Scientist: The target is an ArnR1-like winged helix-turn-helix domain-containing protein, with this sequence: MNTEYRTSNVIILNILECVLKKSSCTNDVLKSHILQYANMKTTMAEKYLKILEDAGYLTKEEKDWGKRKVICYRATEKGIERYKWFCKINEELGGV

The starting design is a 92-residue minibinder: SEEEEEEEIKELKKELEKLAEEFKTKKDKKEKKEMAEKILSVFEKLAENKNGEEREFLKIYVKRLRKLMEKHPSPPLYEFIAEQVSIFVEFQ

Folding the sequences together gives this model.
């Protein structure tokens, strides 16, 4: 079994990519969309999302979906700019 | 030596946090660049206290950030490097 390590930078790239792509299509990006897109567990995703919010890359908004409240994520202007730097770093890895 | 490596990592993380906070007080572009270079140097030293794949990934990461600083020197890039401190410390 491969024990390959996915760096935090790749994980962050995947999360930002998810938020940016889905924001252009649907307007609402849920934690569940991010979990599926970035292939991660709930506890891991919650840790990353808090860190990205604290860094100013993402904002979250609580919305009422009928009786249930949900957390939606959006990329900030800073997050969009930083996504480009994450892309440049990972381009140098060449997908290896 | 494992206990000694863990102590050094703790000290290096404290140093990173200090540098990230100090970075916030700098307004001059040259000072921001100098702070970003200091932060990268501590990341390199942190890599020396890591083993296997973590060590190699961190070394490559720092090398790439230095290359970006050479090609695209700018305050947003220096700020980006300082922001990596919060991310890295949280995951270690």
């Amino acid at each position: 079994m491969n024990t390959e390590y996915r760096t935090s930078n790749v994980i962050i790239l995947n999360i930002l990519e998810c938020v940016l792509k889905k924001s252009s299509c649907t307007n609402d990006v849920l934690k569940s969309h991010i979990l599926q897109y970035a292939n991660m567990k709930t506890t891991m995703a919650e840790k990353y999302l808090k860190i990205l919010e604290d860094a100013g890359y993402l904002t979250k908004e609580e919305k009422d979906w009928g009786k249930r409240k949900v957390i939606c994520y959006r990329a900030t202007e800073k997050g969009i700019e930083r996504y480009k730097w994450f892309c440049k770093i990972n381009e140098e890895l060449g997908g290896v | 030596s494992e206990e000694e490596e863990e102590e050094e990592i703790k000290e290096l993380k404290k140093e990173l946090e200090k540098l990230a906070e100090e970075f916030k007080t700098k307004k001059d572009k040259k000072e921001k660049k100098e702070m970003a270079e200091k932060i990268l140097s501590v990341f390199e030293k942190l890599a020396e206290n890591k083993n296997g794949e973590e060590r190699e990934f961190l070394k490559i990461y720092v090398k790439r950030l230095r290359k970006l600083m050479e090609k695209h020197p700018s305050p947003p890039l220096y700020e980006f490097i300082a922001e990596q401190v919060s991310i890295f410390v949280e995951f270690q």

Where do they meet?

Colleague: Every structure and change in binding here is computed, not measured. The binder's third helix lies against target Thr7, Asn9, Lys88, Ile89, Glu92 and Leu93. Its fourth covers target Trp85 and Phe86, meets a polar cluster of Tyr57, Lys78 and Arg82, and reaches Tyr48 and Ile51. Each variant is built on and compared with the template, meaning the best design so far.

Scientist: Take tyrosine in place of the binder's Phe57, aspartate in place of Glu79 and serine in place of Glu90. On the target, the phenylalanine touches Thr7, the first glutamate pairs with Lys78 and Arg82, and the second rests on Ile51. What happens to the interaction?

Colleague: It is predicted to tighten, and this variant becomes the template. Binder Tyr57 reaches target Tyr5 as well as Thr7, the serine keeps Ile51, and binder Ile87 gains the target's own Tyr57. The shorter aspartate gives up the salt bridges, so they seem dispensable, but no single mutation can take the credit.

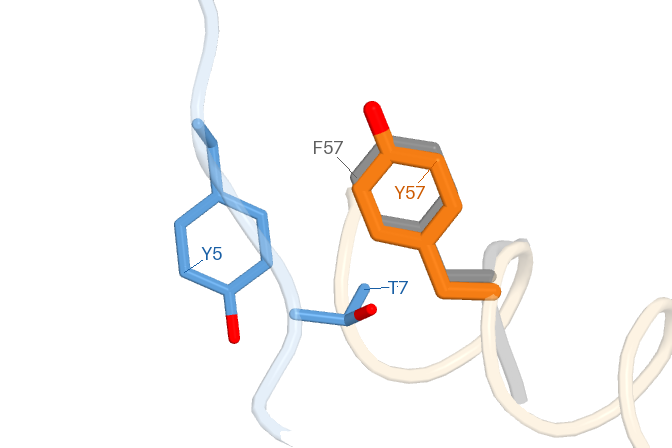
Tyrosine (orange) in place of binder Phe57 (gray), with target Tyr5 and Thr7 in blue. These views use one predicted model apiece and draw its polar contacts as dashes; a bond that most other predictions lack is treated as absent in the text.

Scientist: Binder Tyr61 lies against target Asn9 and Ile89. With leucine in its place, how would the binder fare?

Colleague: Likely on par with the template, which stays. Leucine only grazes those residues, suggesting that the ring's packing contributes little.

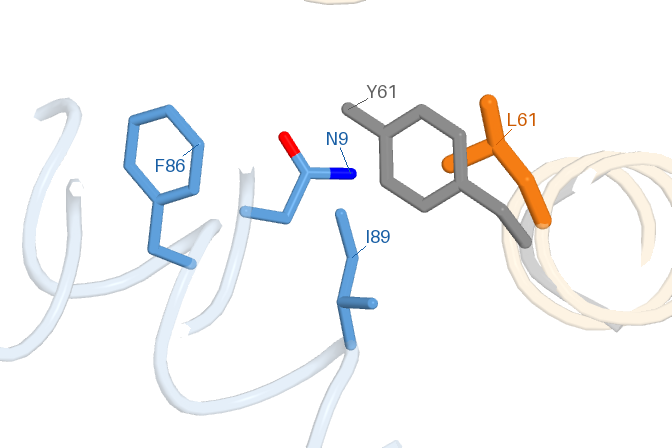
Leucine in place of Tyr61, with target Asn9, Phe86 and Ile89.

Scientist: Binder Glu83 packs against and hydrogen-bonds to target Tyr57, and forms salt bridges with Lys78 and Arg82. Does binding survive glutamine in its place intact?

Colleague: No, predicted binding weakens sharply, and no reliable bound arrangement emerges. Glutamine is nearly the same size but neutral, so the negative charge facing those basic residues probably matters.

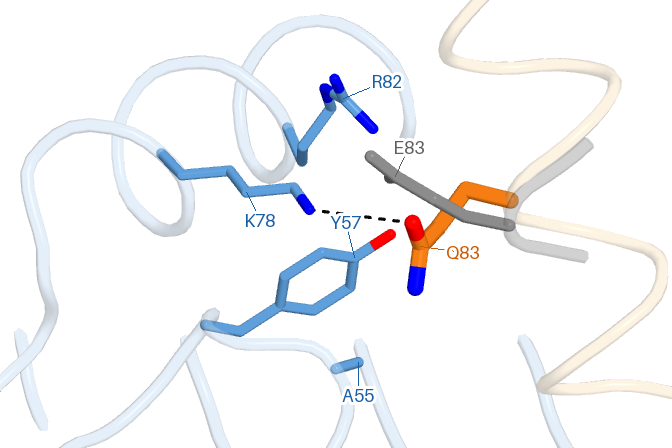
Glutamine in place of Glu83, with target Ala55, Tyr57, Lys78 and Arg82.

Scientist: Consider phenylalanine in place of Ser74, a loop residue skimming target Trp85, and tyrosine in place of both Glu83 and Phe91. The glutamate holds the polar cluster, while Phe91 nestles among target Ser8, Lys47, Tyr48 and Ile51. In what direction, if any, would binding move?

Colleague: Steeply downward in the prediction, with no dependable placement on the target. Losing the charge at 83 could be enough, so the other mutations can't be judged.

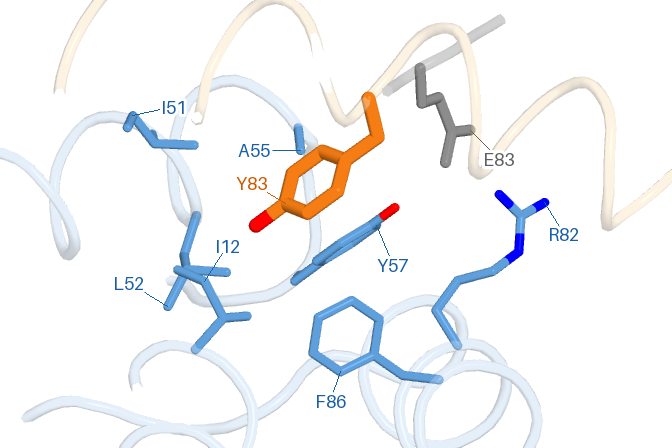
Tyrosine in place of Glu83, with target residues including Tyr57, Arg82 and Phe86.

Scientist: What do phenylalanine in place of binder Tyr57, arginine in place of Leu65 and aspartate in place of Leu77 do to the interaction? The tyrosine touches target Tyr5 and Thr7, and the leucines touch Ile89 and Trp85 respectively.

Colleague: They are expected to loosen it greatly, and the complex becomes uncertain. Phenylalanine merely restores the starting residue, so the likelier trouble is putting charges against hydrophobic side chains, though neither charge is tested alone.

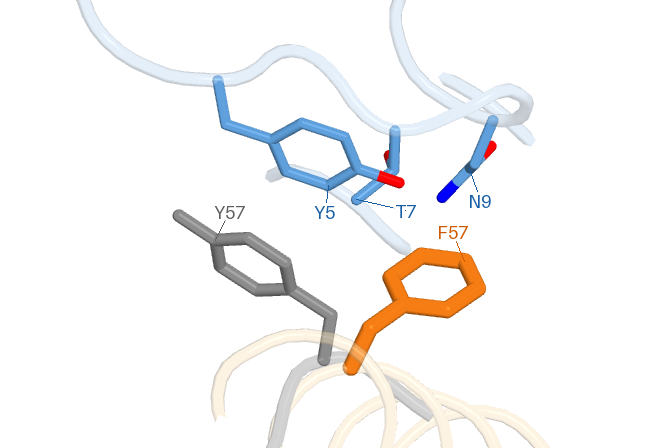
Phenylalanine in place of binder Tyr57, overlaid on the earlier design's pose, with target Tyr5, Thr7 and Asn9.

Scientist: Binder Leu68, in the third helix, sits against target Trp85, Lys88 and Ile89. How would a variant with tyrosine in its place fare?

Colleague: Likely far worse than the template. Tyrosine touches target Lys88 and Glu92 but leaves Trp85 and Ile89. The long ring may not fit where leucine does, and so forfeits hydrophobic packing.

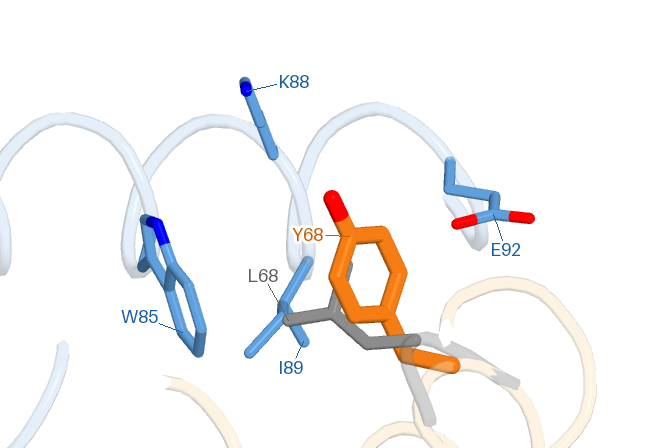
Tyrosine in place of Leu68, with target Trp85, Lys88, Ile89 and Glu92.

Scientist: Binder Pro76, in the fourth helix, only brushes target Glu81, Arg82 and Trp85. Does binding survive serine in its place?

Colleague: Yes, and it is predicted to improve, making this the template. Serine packs against target Trp85 and hydrogen-bonds to it and to Glu81. Elsewhere, binder His72 gains target Lys88, while binder Tyr61 leaves Asn9. The gain plausibly comes from a small polar residue making bonds that proline's side chain cannot.

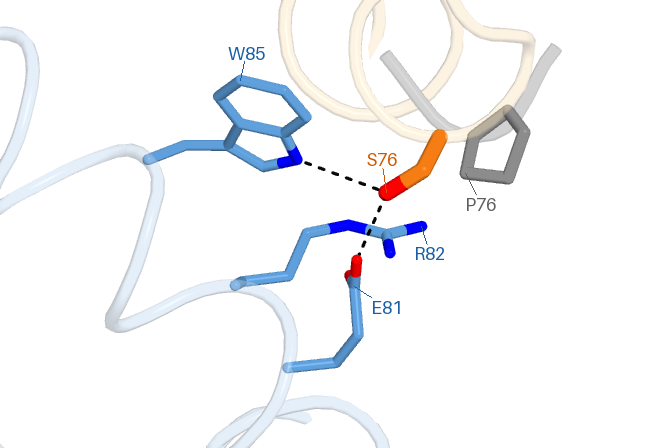
Serine in place of Pro76, with target Glu81, Arg82 and Trp85.

Scientist: Which way, if any, does binding move with serine in place of Lys63, which hardly reaches target Leu93?

Colleague: Computed binding stays put, and so does the template. Serine makes no lasting target contact, and there was probably little to lose.

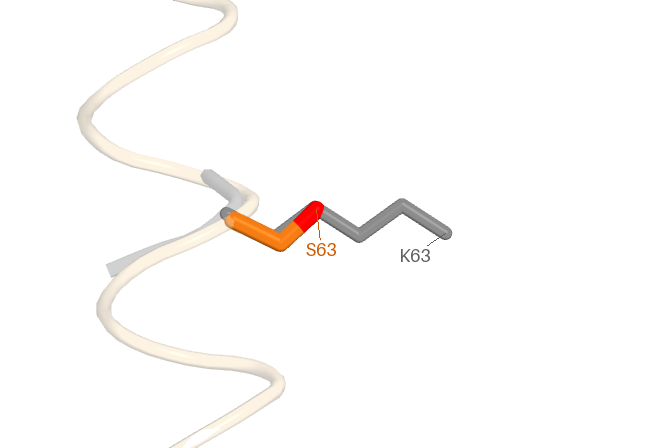
Serine in place of Lys63, with no target residue near enough to draw.

Scientist: Binder Ile87 rests on target Ile51 and Tyr57. What does tryptophan in its place do to the interaction?

Colleague: It loosens the modelled interaction. The ring touches target Ile12, Tyr57 and Phe86, and binder Tyr61 regains Asn9, but the Ile51 contact goes, as does binder Gln84's hydrogen bond to target Tyr57. The added bulk may disturb its neighbours more than its packing repays.

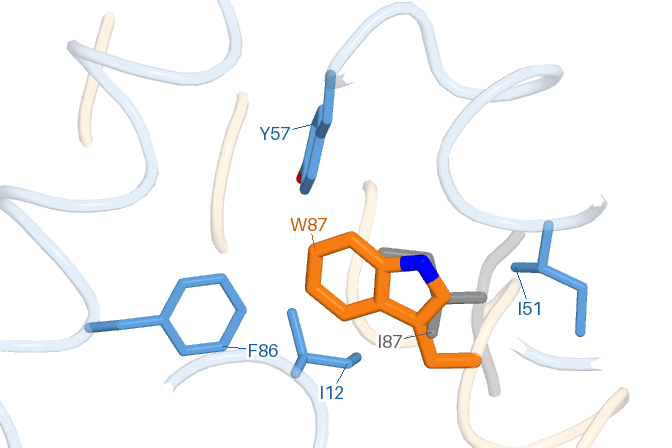
Tryptophan in place of Ile87, with target Ile12, Ile51, Tyr57 and Phe86.

Scientist: Suppose the binder carries glycine in place of His72, tyrosine in place of Ser76 and serine in place of Phe91. On the target, the loop histidine touches Trp85 and Lys88, the old serine bonds to Glu81 and Trp85, and the phenylalanine meets Ser8, Lys47, Tyr48 and Ile51. How would it fare?

Colleague: Worse than the template, by prediction. Glycine loses steady contact, tyrosine trades the hydrogen bonds for packing on target Trp85, Lys88 and Ile89, and the new serine touches Tyr48 and makes a backbone hydrogen bond to Lys47. The binder shifts, gaining contacts with target Tyr5, Asn9 and Leu93 while its own Leu65, Leu68 and Leu77 lose packing. That disruption may be the cost, but its source isn't isolated.

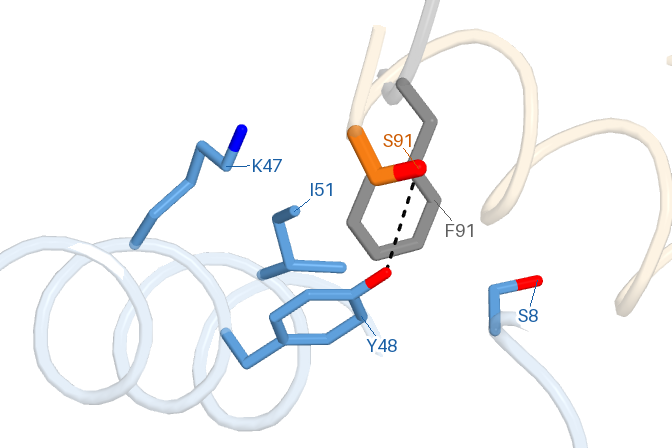
Serine in place of Phe91, with target Ser8, Lys47, Tyr48 and Ile51.

Scientist: Does binding survive isoleucine in place of Leu68, which now touches target Lys88 and Ile89?

Colleague: Yes, it is predicted to stay intact, and the template is unchanged. Isoleucine keeps those contacts and adds target Trp85 and Glu92 without evident benefit. Unlike tyrosine, it preserves leucine's size and aliphatic character, which may be what counts.

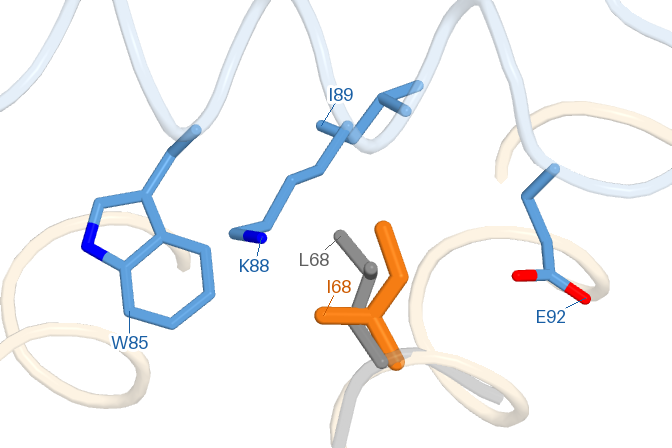
Isoleucine in place of Leu68, with target Trp85, Lys88, Ile89 and Glu92.

Scientist: Take arginine in place of Lys67, alanine in place of Ser76 and aspartate in place of Glu83. The lysine grazes target Leu93, the serine bonds to Glu81 and Trp85, and the glutamate engages the polar cluster. Where, if anywhere, does binding go?

Colleague: Far downward, as computed. Arginine lies against target Leu93, alanine touches Trp85 without the hydrogen bonds, and binder His72 leaves target Lys88. Aspartate keeps the salt bridges and hydrogen bond, though not the packing on target Tyr57. The missing hydroxyl, the shorter acid or both could contribute.

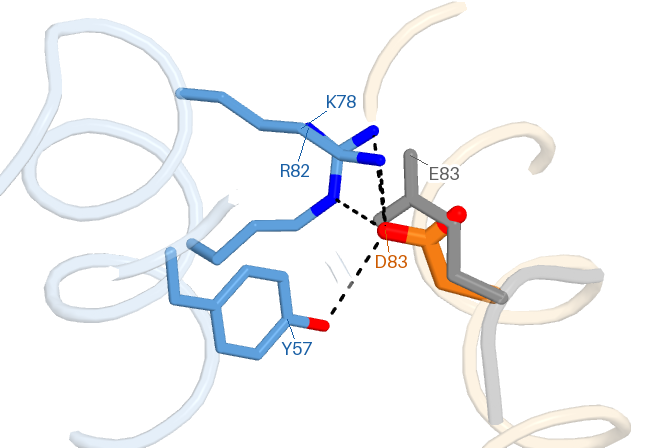
Aspartate in place of Glu83, with target Tyr57, Lys78 and Arg82.

Scientist: What do glutamine in place of Lys63, arginine in place of Phe80 and isoleucine in place of Ser90 do to the interaction? The lysine skims target Leu93, the phenylalanine sits among Arg82, Trp85, Phe86 and Ile89, and the serine touches Ile51.

Colleague: They are predicted to loosen it severely, leaving no trustworthy pose. Arginine would bring positive charge into a largely hydrophobic patch beside target Arg82, a plausible cause that this combination can't prove.

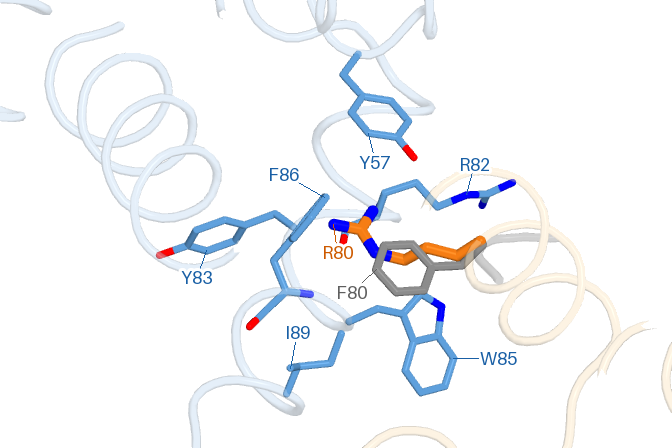
Arginine in place of Phe80, overlaid on the earlier design's pose, with target residues including Arg82, Trp85, Phe86 and Ile89.

Scientist: How would the binder fare with aspartate in place of Glu53, which just brushes target Tyr5?

Colleague: Likely level with the template, which is retained. The shorter acid has no steady target contact, suggesting a peripheral position. Binder Glu83 and Ile87 gain packing on target Lys78 and Ala55 respectively, to no clear effect.

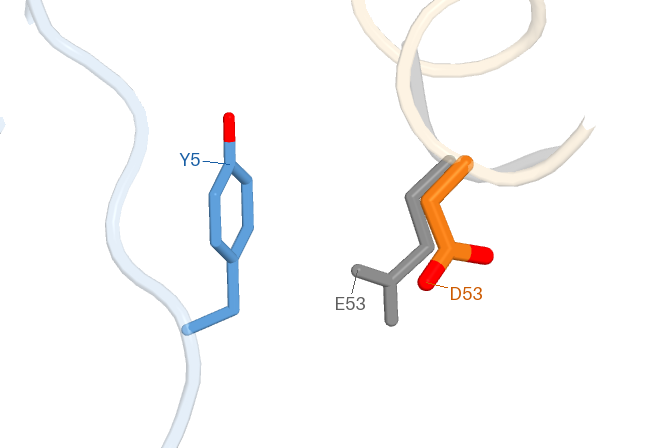
Aspartate in place of Glu53, with target Tyr5.

Scientist: Binder Leu65 leans on target Ile89. Does binding survive methionine in its place?

Colleague: Yes, modelled binding holds, though the mutation isn't carried forward. Methionine touches the same residue, so a similar hydrophobic chain seems to serve equally well.

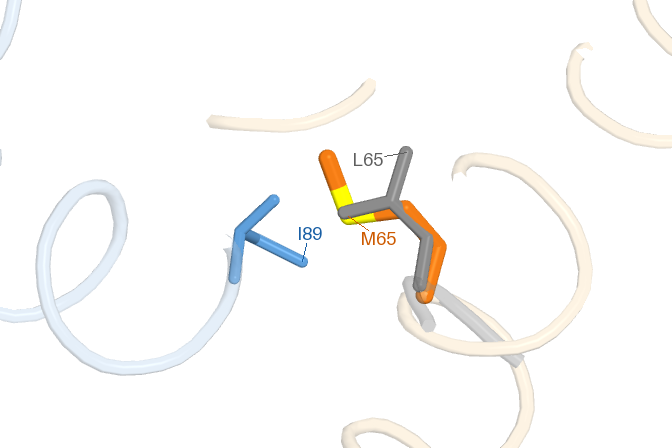
Methionine in place of Leu65, with target Ile89.

Scientist: Consider phenylalanine in place of Leu65, glycine in place of Ser76 and valine in place of Leu77. The leucines meet target Ile89 and Trp85 respectively, and the serine bonds to Glu81 and Trp85. Does binding move either way?

Colleague: It is expected to fall a long way. Phenylalanine and valine keep the leucines' partners, but glycine only skims target Arg82 and Trp85. Binder His72 also leaves target Trp85, and binder Ser90 leaves Ile51. Lost hydrogen bonds and a helix made less stable by glycine could explain it, as could altered packing from the other mutations.

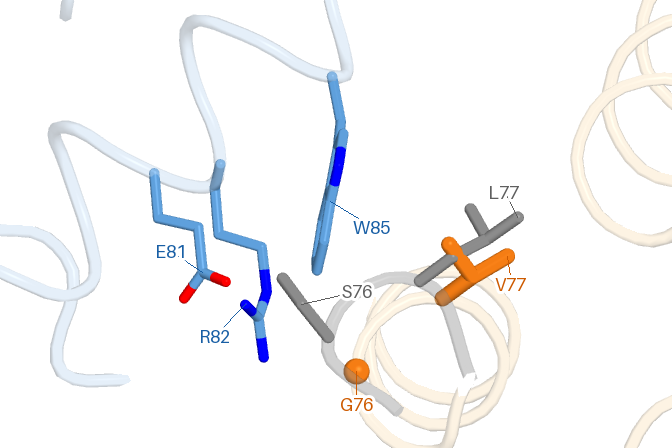
Glycine in place of Ser76 and valine in place of Leu77, with target Glu81, Arg82 and Trp85.

Scientist: What happens to the interaction with isoleucine in place of Lys67, alanine in place of Leu68 and tyrosine in place of Leu77? The lysine grazes target Leu93, the first leucine touches Lys88 and Ile89, and the second touches Trp85.

Colleague: It loosens greatly in the prediction. Isoleucine meets target Glu92 and Leu93, alanine keeps only Ile89, and tyrosine stays on Trp85. Binder His72 loses target Trp85 and Lys88, and binder Ser76 loses its bond to Glu81. Shrinking one leucine while enlarging the other may unsettle this region, though the effects can't be separated.

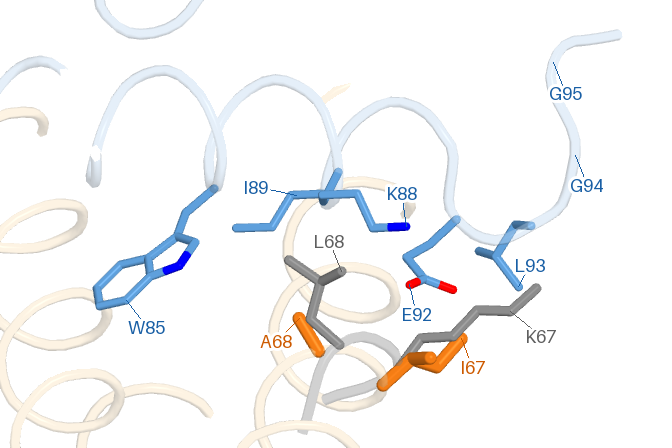
Alanine in place of Leu68 and isoleucine in place of Lys67, with target residues including Lys88, Ile89, Glu92 and Leu93.

Scientist: Which design is best overall?

Colleague: The one with tyrosine in place of Phe57, serine in place of Pro76, aspartate in place of Glu79 and serine in place of Glu90. It is predicted to bind far better than the start, with a confidently modelled interface: SEEEEEEEIKELKKELEKLAEEFKTKKDKKEKKEMAEKILSVFEKLAENKNGEEREYLKIYVKRLRKLMEKHPSPSLYDFIAEQVSIFVSFQ

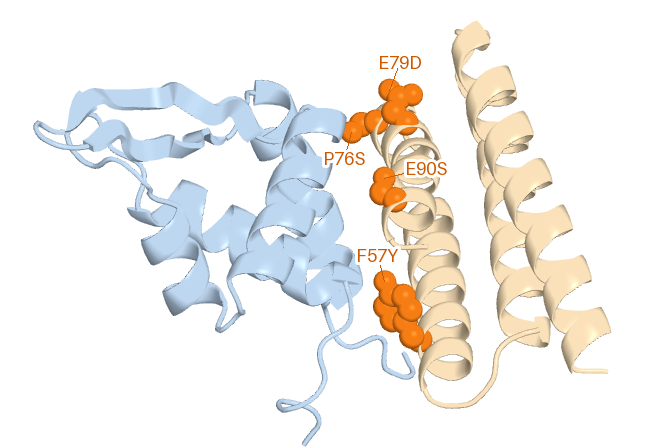
The final complex, with the target pale blue, the binder pale orange and side chains that differ from the start as orange spheres.

Scientist: So what does this target want from a binder?

Colleague: The predictions favor glutamate at binder position 83, facing target Tyr57, Lys78 and Arg82, and serine at 76, bonding to target Glu81 and Trp85. Against target Ile89 they favor medium-sized hydrophobic chains: leucine or isoleucine at 68, and leucine or methionine at 65. Binder His72, Leu77, Phe80 and Phe91 also look worth keeping, though that rests on their contacts and on combined mutations. Binder positions 53, 61 and 63 appear more forgiving.

The predictions argue against neutralizing position 83 or putting large rings at 68 or 87. Less directly, they warn against giving up the hydrogen bonds at 76 or placing charges against the target's hydrophobic patch of Trp85, Phe86 and Ile89.